# Reshaping a minibinder against an EthD family reductase

A phenylalanine sits on a beta strand of our target, an EthD family reductase from Alphaproteobacteria, offering its ring as a greasy surface for a partner. Our candidate is an 88-residue minibinder. The structures and binding effects below may be plausible, but all are computed, not measured.

Target: MTEQTGPTIVYVSYQGTPETHFDREYYVTQHIPLLTRSWQPHGLESAAAFFRAVDEPGTIAICELRFRDADALTAAMAAPETQAVMADVAQFTAIKPMRVRAAAM

Starting binder: MFEELAKEFKEEIIEILRRYNKDFKEEDFRLLILEKPSGSKMILLLKKKDKEIPMEFEFSPKEIEDPEPVREKLRAFLEKLRSFLESQ

Modelled complex:
Amino acid sequence: MTEQTGPTIVYVSYQGTPETHFDREYYVTQHIPLLTRSWQPHGLESAAAFFRAVDEPGTIAICELRFRDADALTAAMAAPETQAVMADVAQFTAIKPMRVRAAAM
Amino acid sequence: MFEELAKEFKEEIIEILRRYNKDFKEEDFRLLILEKPSGSKMILLLKKKDKEIPMEFEFSPKEIEDPEPVREKLRAFLEKLRSFLESQ
């Protein structure tokens, strides 16, 4: 038996190197607000950006998204606004984002 | 196997973090898994002060089959975490 009614948390990661272009300021001040206003009507509860603390290849950024439930996440991904959110990625990076999951526990 | 090792690793991470800030709790960090055909990557997020990714480590599909090489990597990453925190 797992959680039946808890929030659904999704992580979106950006994999690259210290030389890979990723405009952190745009991400925080433009992209996160865009996805927030686009997905709040569909049950987004919070969005948080994490950035790599050292100059090493690998994960350079992750966004933690909290949705009310799995149906909210599904509705958000299917919403017309989502096309604009995805198109906005080109404004701050050429990296194709990848979904990740939390380790158990 | 990964879940069991991740739980043990989380407890050790909390102990290290609390040496540098006694108010750290389990909710102040997250271990994430990114799985690829070439192997797996475990990514540490710190959520309390600055939202940052101090470290990650990778292991091959072969390493996943044997917990001792993975445990040795985890121990090395704990030492790297200590060094990171000391440099802050």

Initially, the binder's first strand pairs with the target's tail at R101 and A103, its second lies across target Y11, F50 and I62, and its third pairs with target F51 and A53. Each design makes swaps in the parent sequence, the best binder so far.

1. How does E52K fare against the target compared with the parent sequence? Prediction: It fares better, and the swap is kept. This third-strand position rests against target A53 both before and after. The charge reversal may suit its surroundings, but no new salt bridge explains the gain.

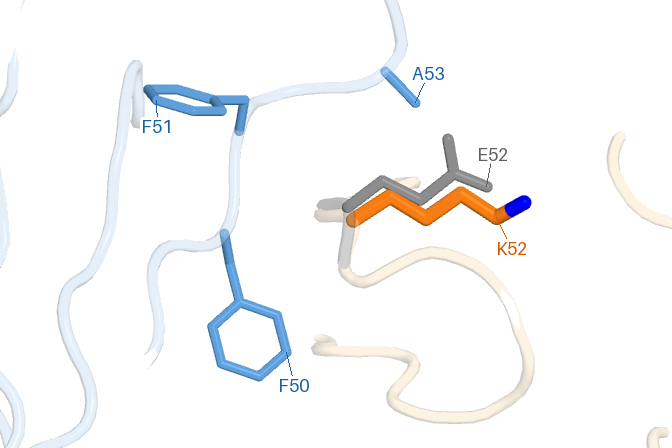
E52K beside target F50, F51 and A53, with the old side chain gray, the new one orange and target residues blue. Throughout, dashed lines are the polar contacts of just the one model drawn; a bond that most other predictions lack is treated as absent in the text.

2. Is E35D+K41L+I53A a better, worse or equivalent binder? Prediction: A far worse binder. Binder I53 nestles among target F50, F51, R52, A61 and I62, and alanine gives up that packing. The other swaps remove a salt bridge to target R101 and a hydrogen bond to target Q15. The pose shifts, and any of these losses could contribute.

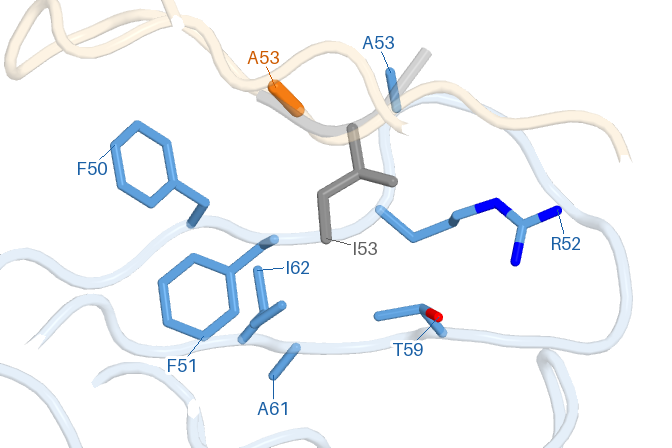
I53A among target F50, F51, R52, A61 and I62.

3. Would I43V+E56Q make the complex more or less stable? Prediction: Far less stable. On the second strand, the shorter valine no longer reaches target I62. On the third, glutamine makes backbone bonds to target F51 and A53 in a shifted pose, but lacks the charge for glutamate's salt bridge with target R52.

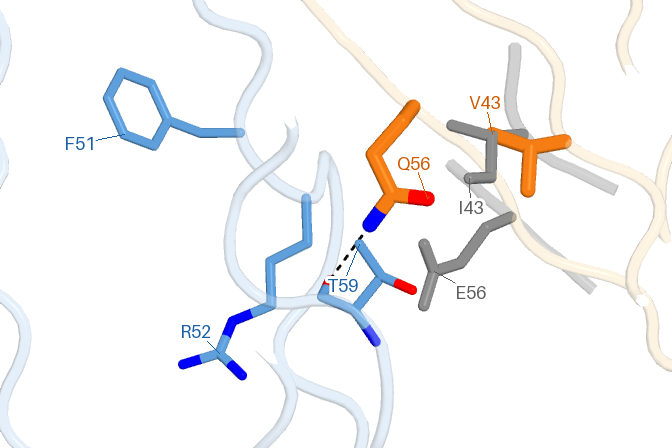
I43V+E56Q near target F51, R52 and T59, with the old binder laid onto the new pose.

4. How does I53V+P54F compare with the parent sequence? Prediction: It fares better, and both swaps carry forward. The pose shifts: binder F54 takes over the packing site and backbone bonds of binder I53, also reaching target T59 and I60, while the new valine leans on target A53. The old proline only grazed the target. Phenylalanine probably helps by supplying a large ring and the backbone NH that proline lacks, though neither swap is tested alone.

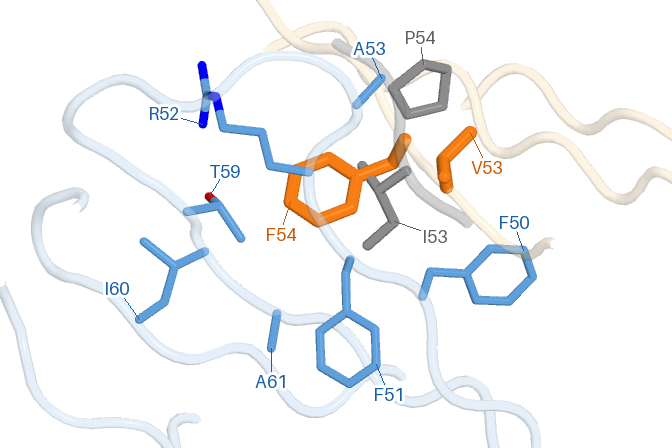
I53V+P54F near target F50 to A53 and T59 to A61, with the old binder laid onto the new pose.

5. Evaluate L46E+F54D: better, worse or equivalent? Prediction: Far worse. Second-strand glutamate settles against target F50, but the aspartate merely brushes target A53 and V54, and the pose moves. Losing phenylalanine's packing and strand pairing is the likely cause, since a small charged group is a poor match for a greasy site.

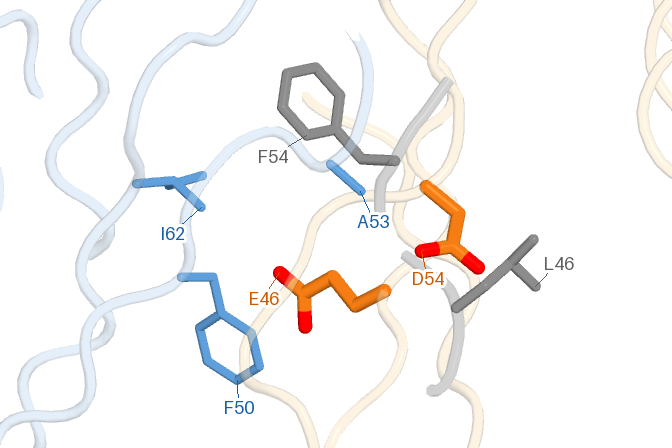
L46E+F54D near target F50, A53 and I62, with the old binder laid onto the new pose.

6. With L45F+F84L, is the complex more or less stable? Prediction: Less stable. The new second-strand ring keeps target Y11 and F50 and adds I62, while binder K47 loses its hold on target F50. Helical position 84 touches target A53 either way. Crowding is possible, but the contacts do not settle the cause.

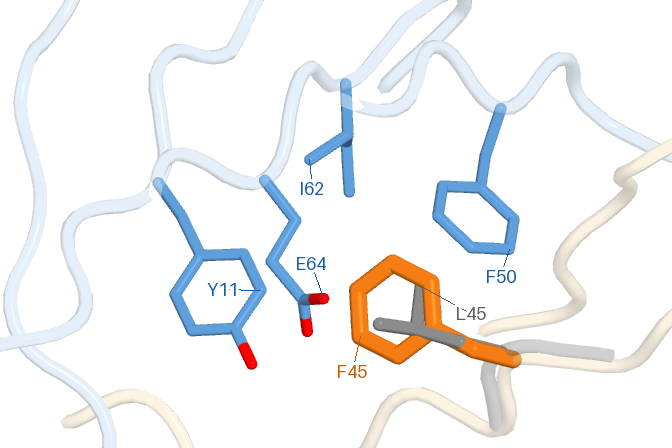
L45F beside target Y11, F50, I62 and E64.

7. How does D23G+R30K+F84W fare? Prediction: It fares better and becomes the parent sequence. First-strand lysine keeps the salt bridge to target E64 without arginine's close approach to target R66, which may ease repulsion between positive charges. Tryptophan preserves the contact with target A53, and loop position 23 has no steady contact. The credit cannot be divided.

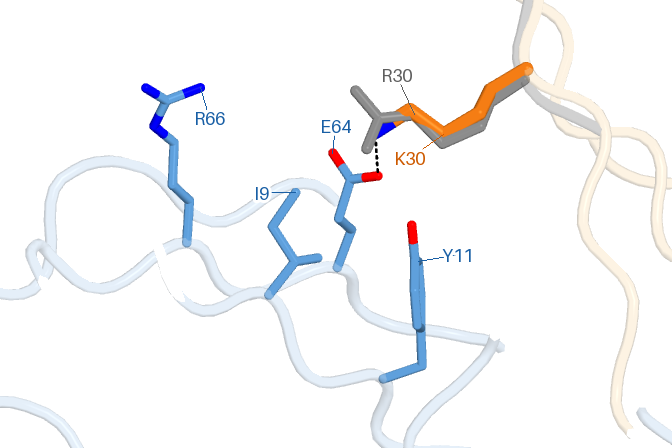
R30K near target I9, Y11, E64 and R66.

8. Is E15K+I33V+M55F better, worse or equivalent? Prediction: Roughly equivalent, so the parent sequence stays. Valine retains isoleucine's backbone bond to target A103 and its packing against M105. Binder position 55 still meets target A53, and helical position 15 remains off the interface.

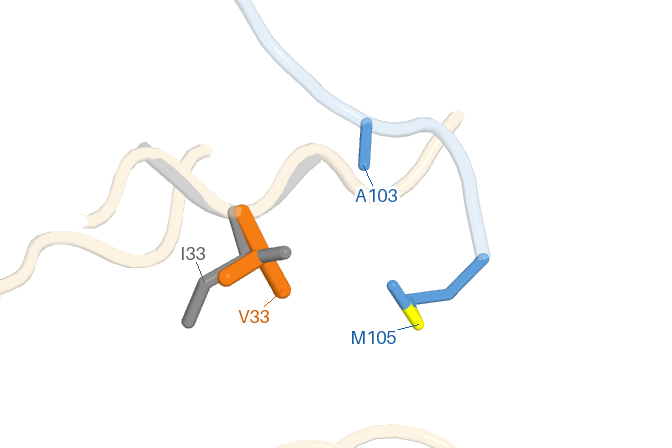
I33V beside target A103 and M105.

9. Would L32K+L34A leave the complex more or less stable? Prediction: About equally stable, and neither swap is kept. Lysine stays against target Y11 and adds a hydrogen bond to it, but lets go of A102. Alanine touches target A102 where leucine touched V100. These first-strand trades may cancel out.

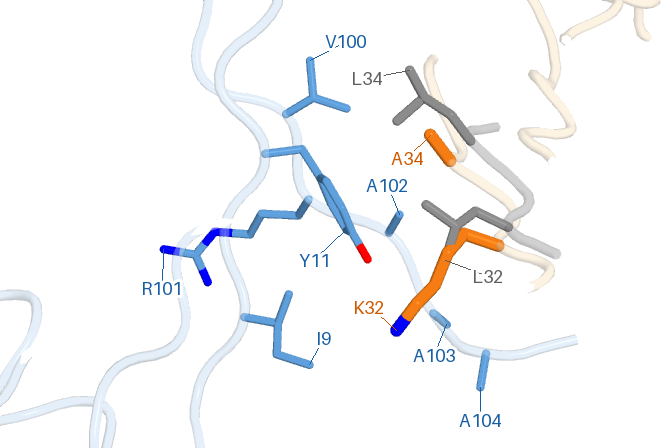
L32K+L34A near target Y11 and V100 to A104.

10. How does L32Y+K52F+W84M compare with the parent sequence? Prediction: It fares far worse. Tyrosine gains a hydrogen bond to target Y11 and contact with A104, and methionine still meets target A53. However, binder K52 lies along target A48, A49 and F50, and phenylalanine packs against only F50. That loss may matter, as may the extra bulk at binder position 32.

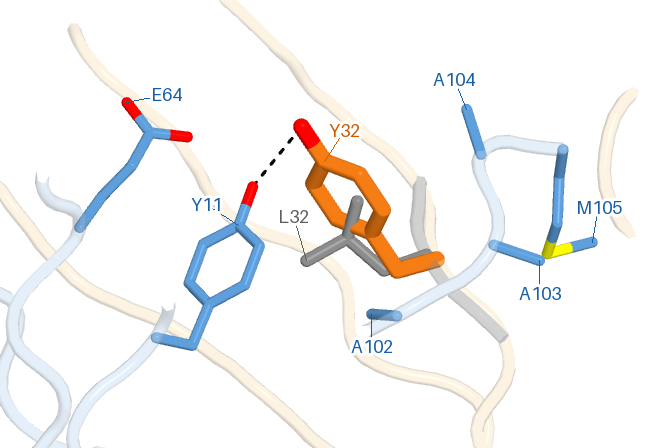
L32Y near target Y11, E64, A102 and A104.

11. Evaluate L31F+I33F+E56H: better, worse or equivalent? Prediction: Far worse. Both phenylalanines preserve the backbone bonds to the target's tail and the packing against its M105. Histidine keeps a hydrogen bond to the backbone of target T59, but loses the bond to its side chain and the salt bridge to target R52, making this swap the main suspect.

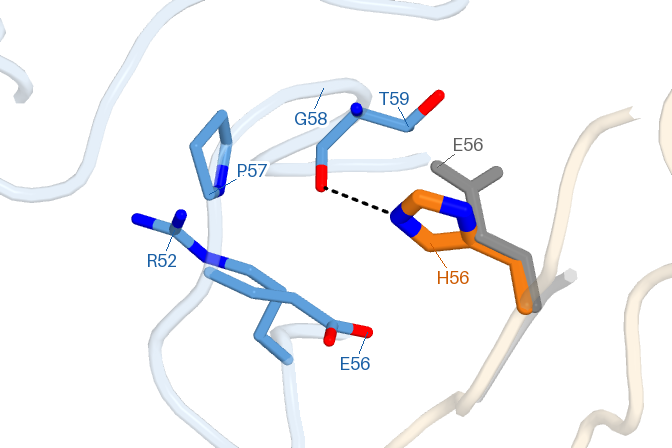
E56H beside target R52, G58 and T59.

12. If F29Y+L34M+M42V goes in, is the complex more or less stable? Prediction: More stable, and all three swaps carry forward. Binder L34 touches only target V100, whereas the longer, flexible methionine also reaches Y11 and A102, plausibly filling the space between them. Valine maintains the contact with target M105, and binder position 29 makes no steady contact. No design separates their effects.

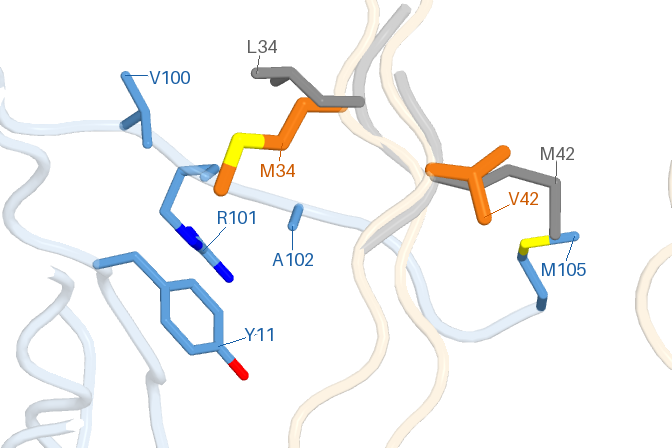
L34M+M42V near target Y11, V100, A102 and M105.

13. How does D66N fare? Prediction: It fares about equally and is not adopted. Neither aspartate nor asparagine in this binder loop has a lasting contact with the target, so the charge appears to matter little.

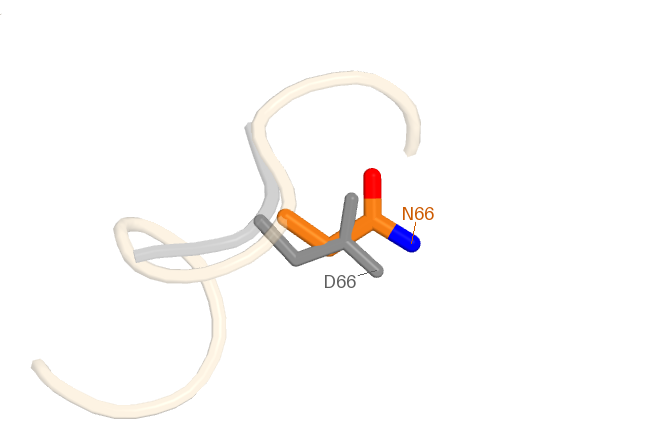
D66N, with no target residue close enough to draw.

14. Is M55F alone a better, worse or equivalent binder? Prediction: About equivalent, so methionine stays. Either side chain rests on target A53, and a new hydrogen bond from binder K41 to target Q15 brings no clear benefit. A small alanine may offer the ring little extra surface.

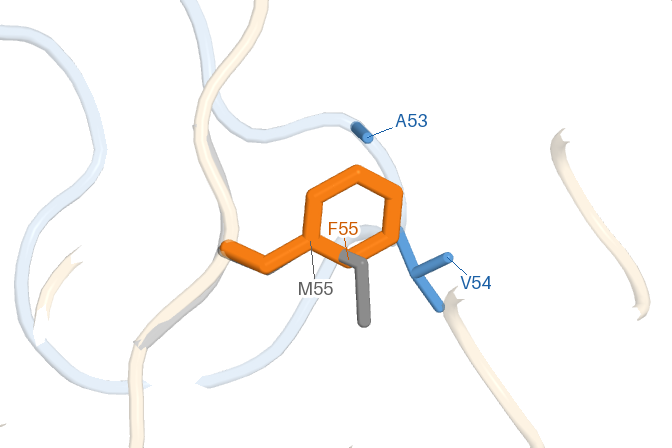
M55F beside target A53 and V54.

15. Would L32K+K47L+K52L make the complex more or less stable? Prediction: Less stable. Binder position 32 keeps its contacts, but leucine at 47 only skims target F50, and leucine at 52 loses target A48 and A49. Lysine's long carbon chain may reach surfaces that a shorter, branched leucine cannot.

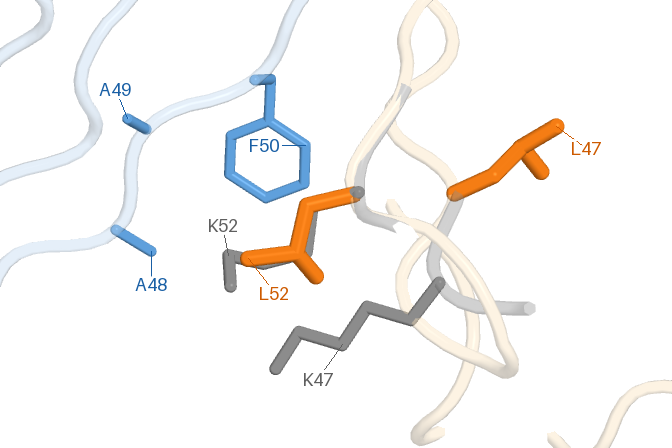
K47L+K52L beside target A48, A49 and F50.

16. How does L46K+E56G compare with the parent sequence? Prediction: It fares far worse. Lysine gains a salt bridge with target E64, a hydrogen bond to Y11 and packing against F50, although binder K30 loses its own bridge to that glutamate. Glycine leaves only a backbone hydrogen bond to target R52. Losing binder E56's side chain probably outweighs the gains, and glycine may also loosen the strand.

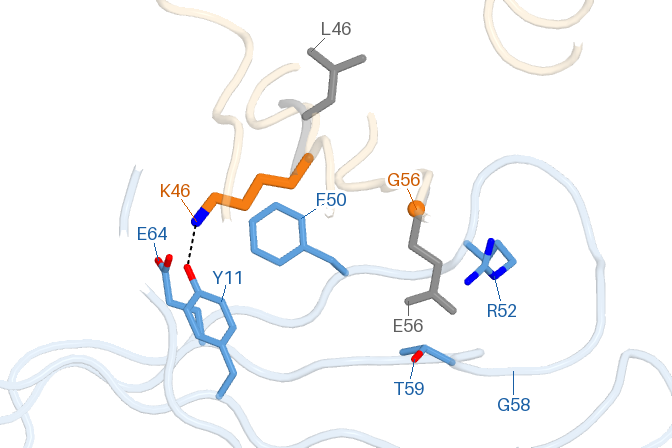
L46K+E56G near target Y11, F50, R52, T59 and E64.

17. Evaluate L32W+I33Y+K47Y: better, worse or equivalent? Prediction: Worse. The aromatic residues retain their predecessors' contacts with target Y11, F50 and the tail, and tryptophan adds a hydrogen bond to target Y11. Binder I43 slips off target I62, but otherwise the contacts offer little explanation.

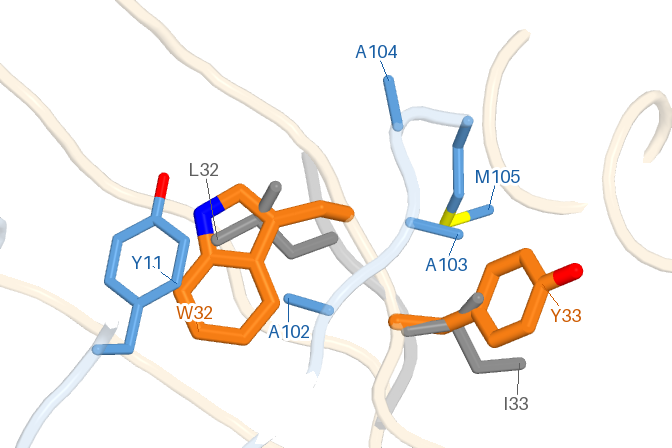
L32W+I33Y near target Y11 and A102 to M105.

18. With L46Y+K52F+E56W, is the complex more or less stable? Prediction: Less stable. Tryptophan leans on target G58 in place of glutamate's polar network with R52 and T59. Phenylalanine loses target A49, and tyrosine, like the leucine before it, hardly meets target F50. Either third-strand swap could account for the decline.

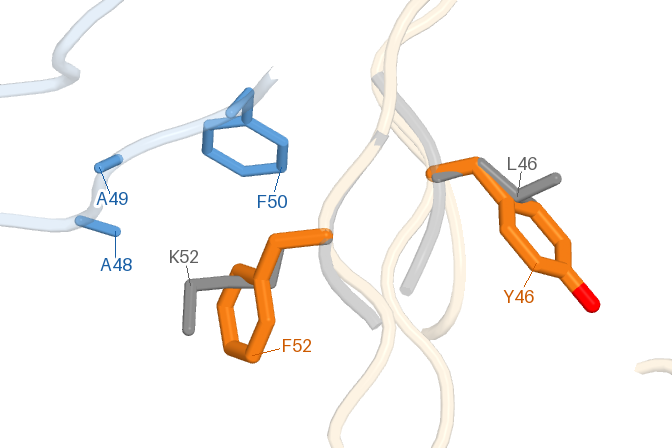
L46Y+K52F beside target A48, A49 and F50.

19. How does K10S fare? Prediction: It fares about equally, and the parent sequence stands. This first-helix lysine lies against target M105 and hydrogen bonds to its backbone, while serine scarcely reaches it. That contact therefore seems dispensable.

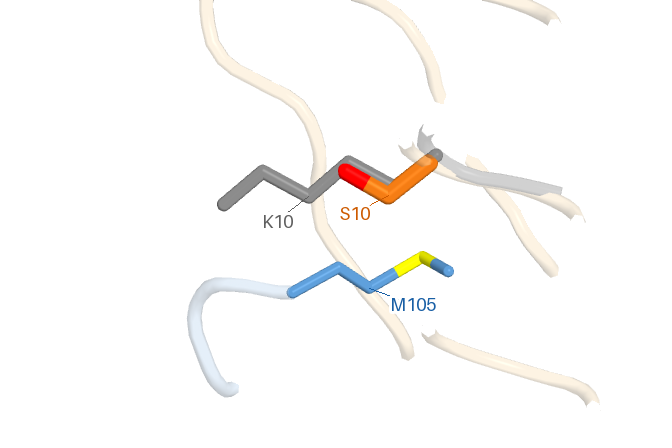
K10S beside target M105.

The best overall is design 12, predicted to bind far better than the start. It carries D23G+F29Y+R30K+L34M+M42V+E52K+I53V+P54F+F84W.

Final binder: MFEELAKEFKEEIIEILRRYNKGFKEEDYKLLIMEKPSGSKVILLLKKKDKKVFMEFEFSPKEIEDPEPVREKLRAFLEKLRSWLESQ

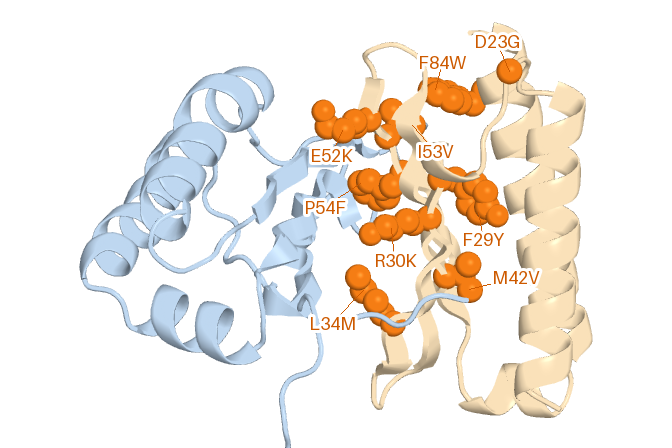
The final complex, with the target pale blue, the binder pale orange and side chains that differ from the start as orange spheres.

So what does this target want? The predictions favor backbone pairing on both sides of the binder's sheet: binder positions 31 and 33 with target M105 and A103, and binder positions 52 and 54 with target F51 and A53. Between them, they favor hydrophobic side chains that fit: phenylalanine at 54 beside target F50 and I62, isoleucine at 43, leucine at 45, and a flexible methionine at 34 reaching target Y11.

Around that core, the favored binders carry glutamate at 56 for target R52 and T59, lysine at 30 for target E64, and lysines at 47 and 52 lying against target F50. Binder positions 10, 55 and 66 tolerate the swaps tried.

The predictions argue against putting a small or charged residue into the site that binder F54 fills, replacing binder E56, trading binder K47 or K52 for hydrophobic residues, and adding aromatic bulk at binder positions 32 or 45. These warnings come from combined swaps, so they are firmest where different replacements agree, as at binder positions 52 and 56.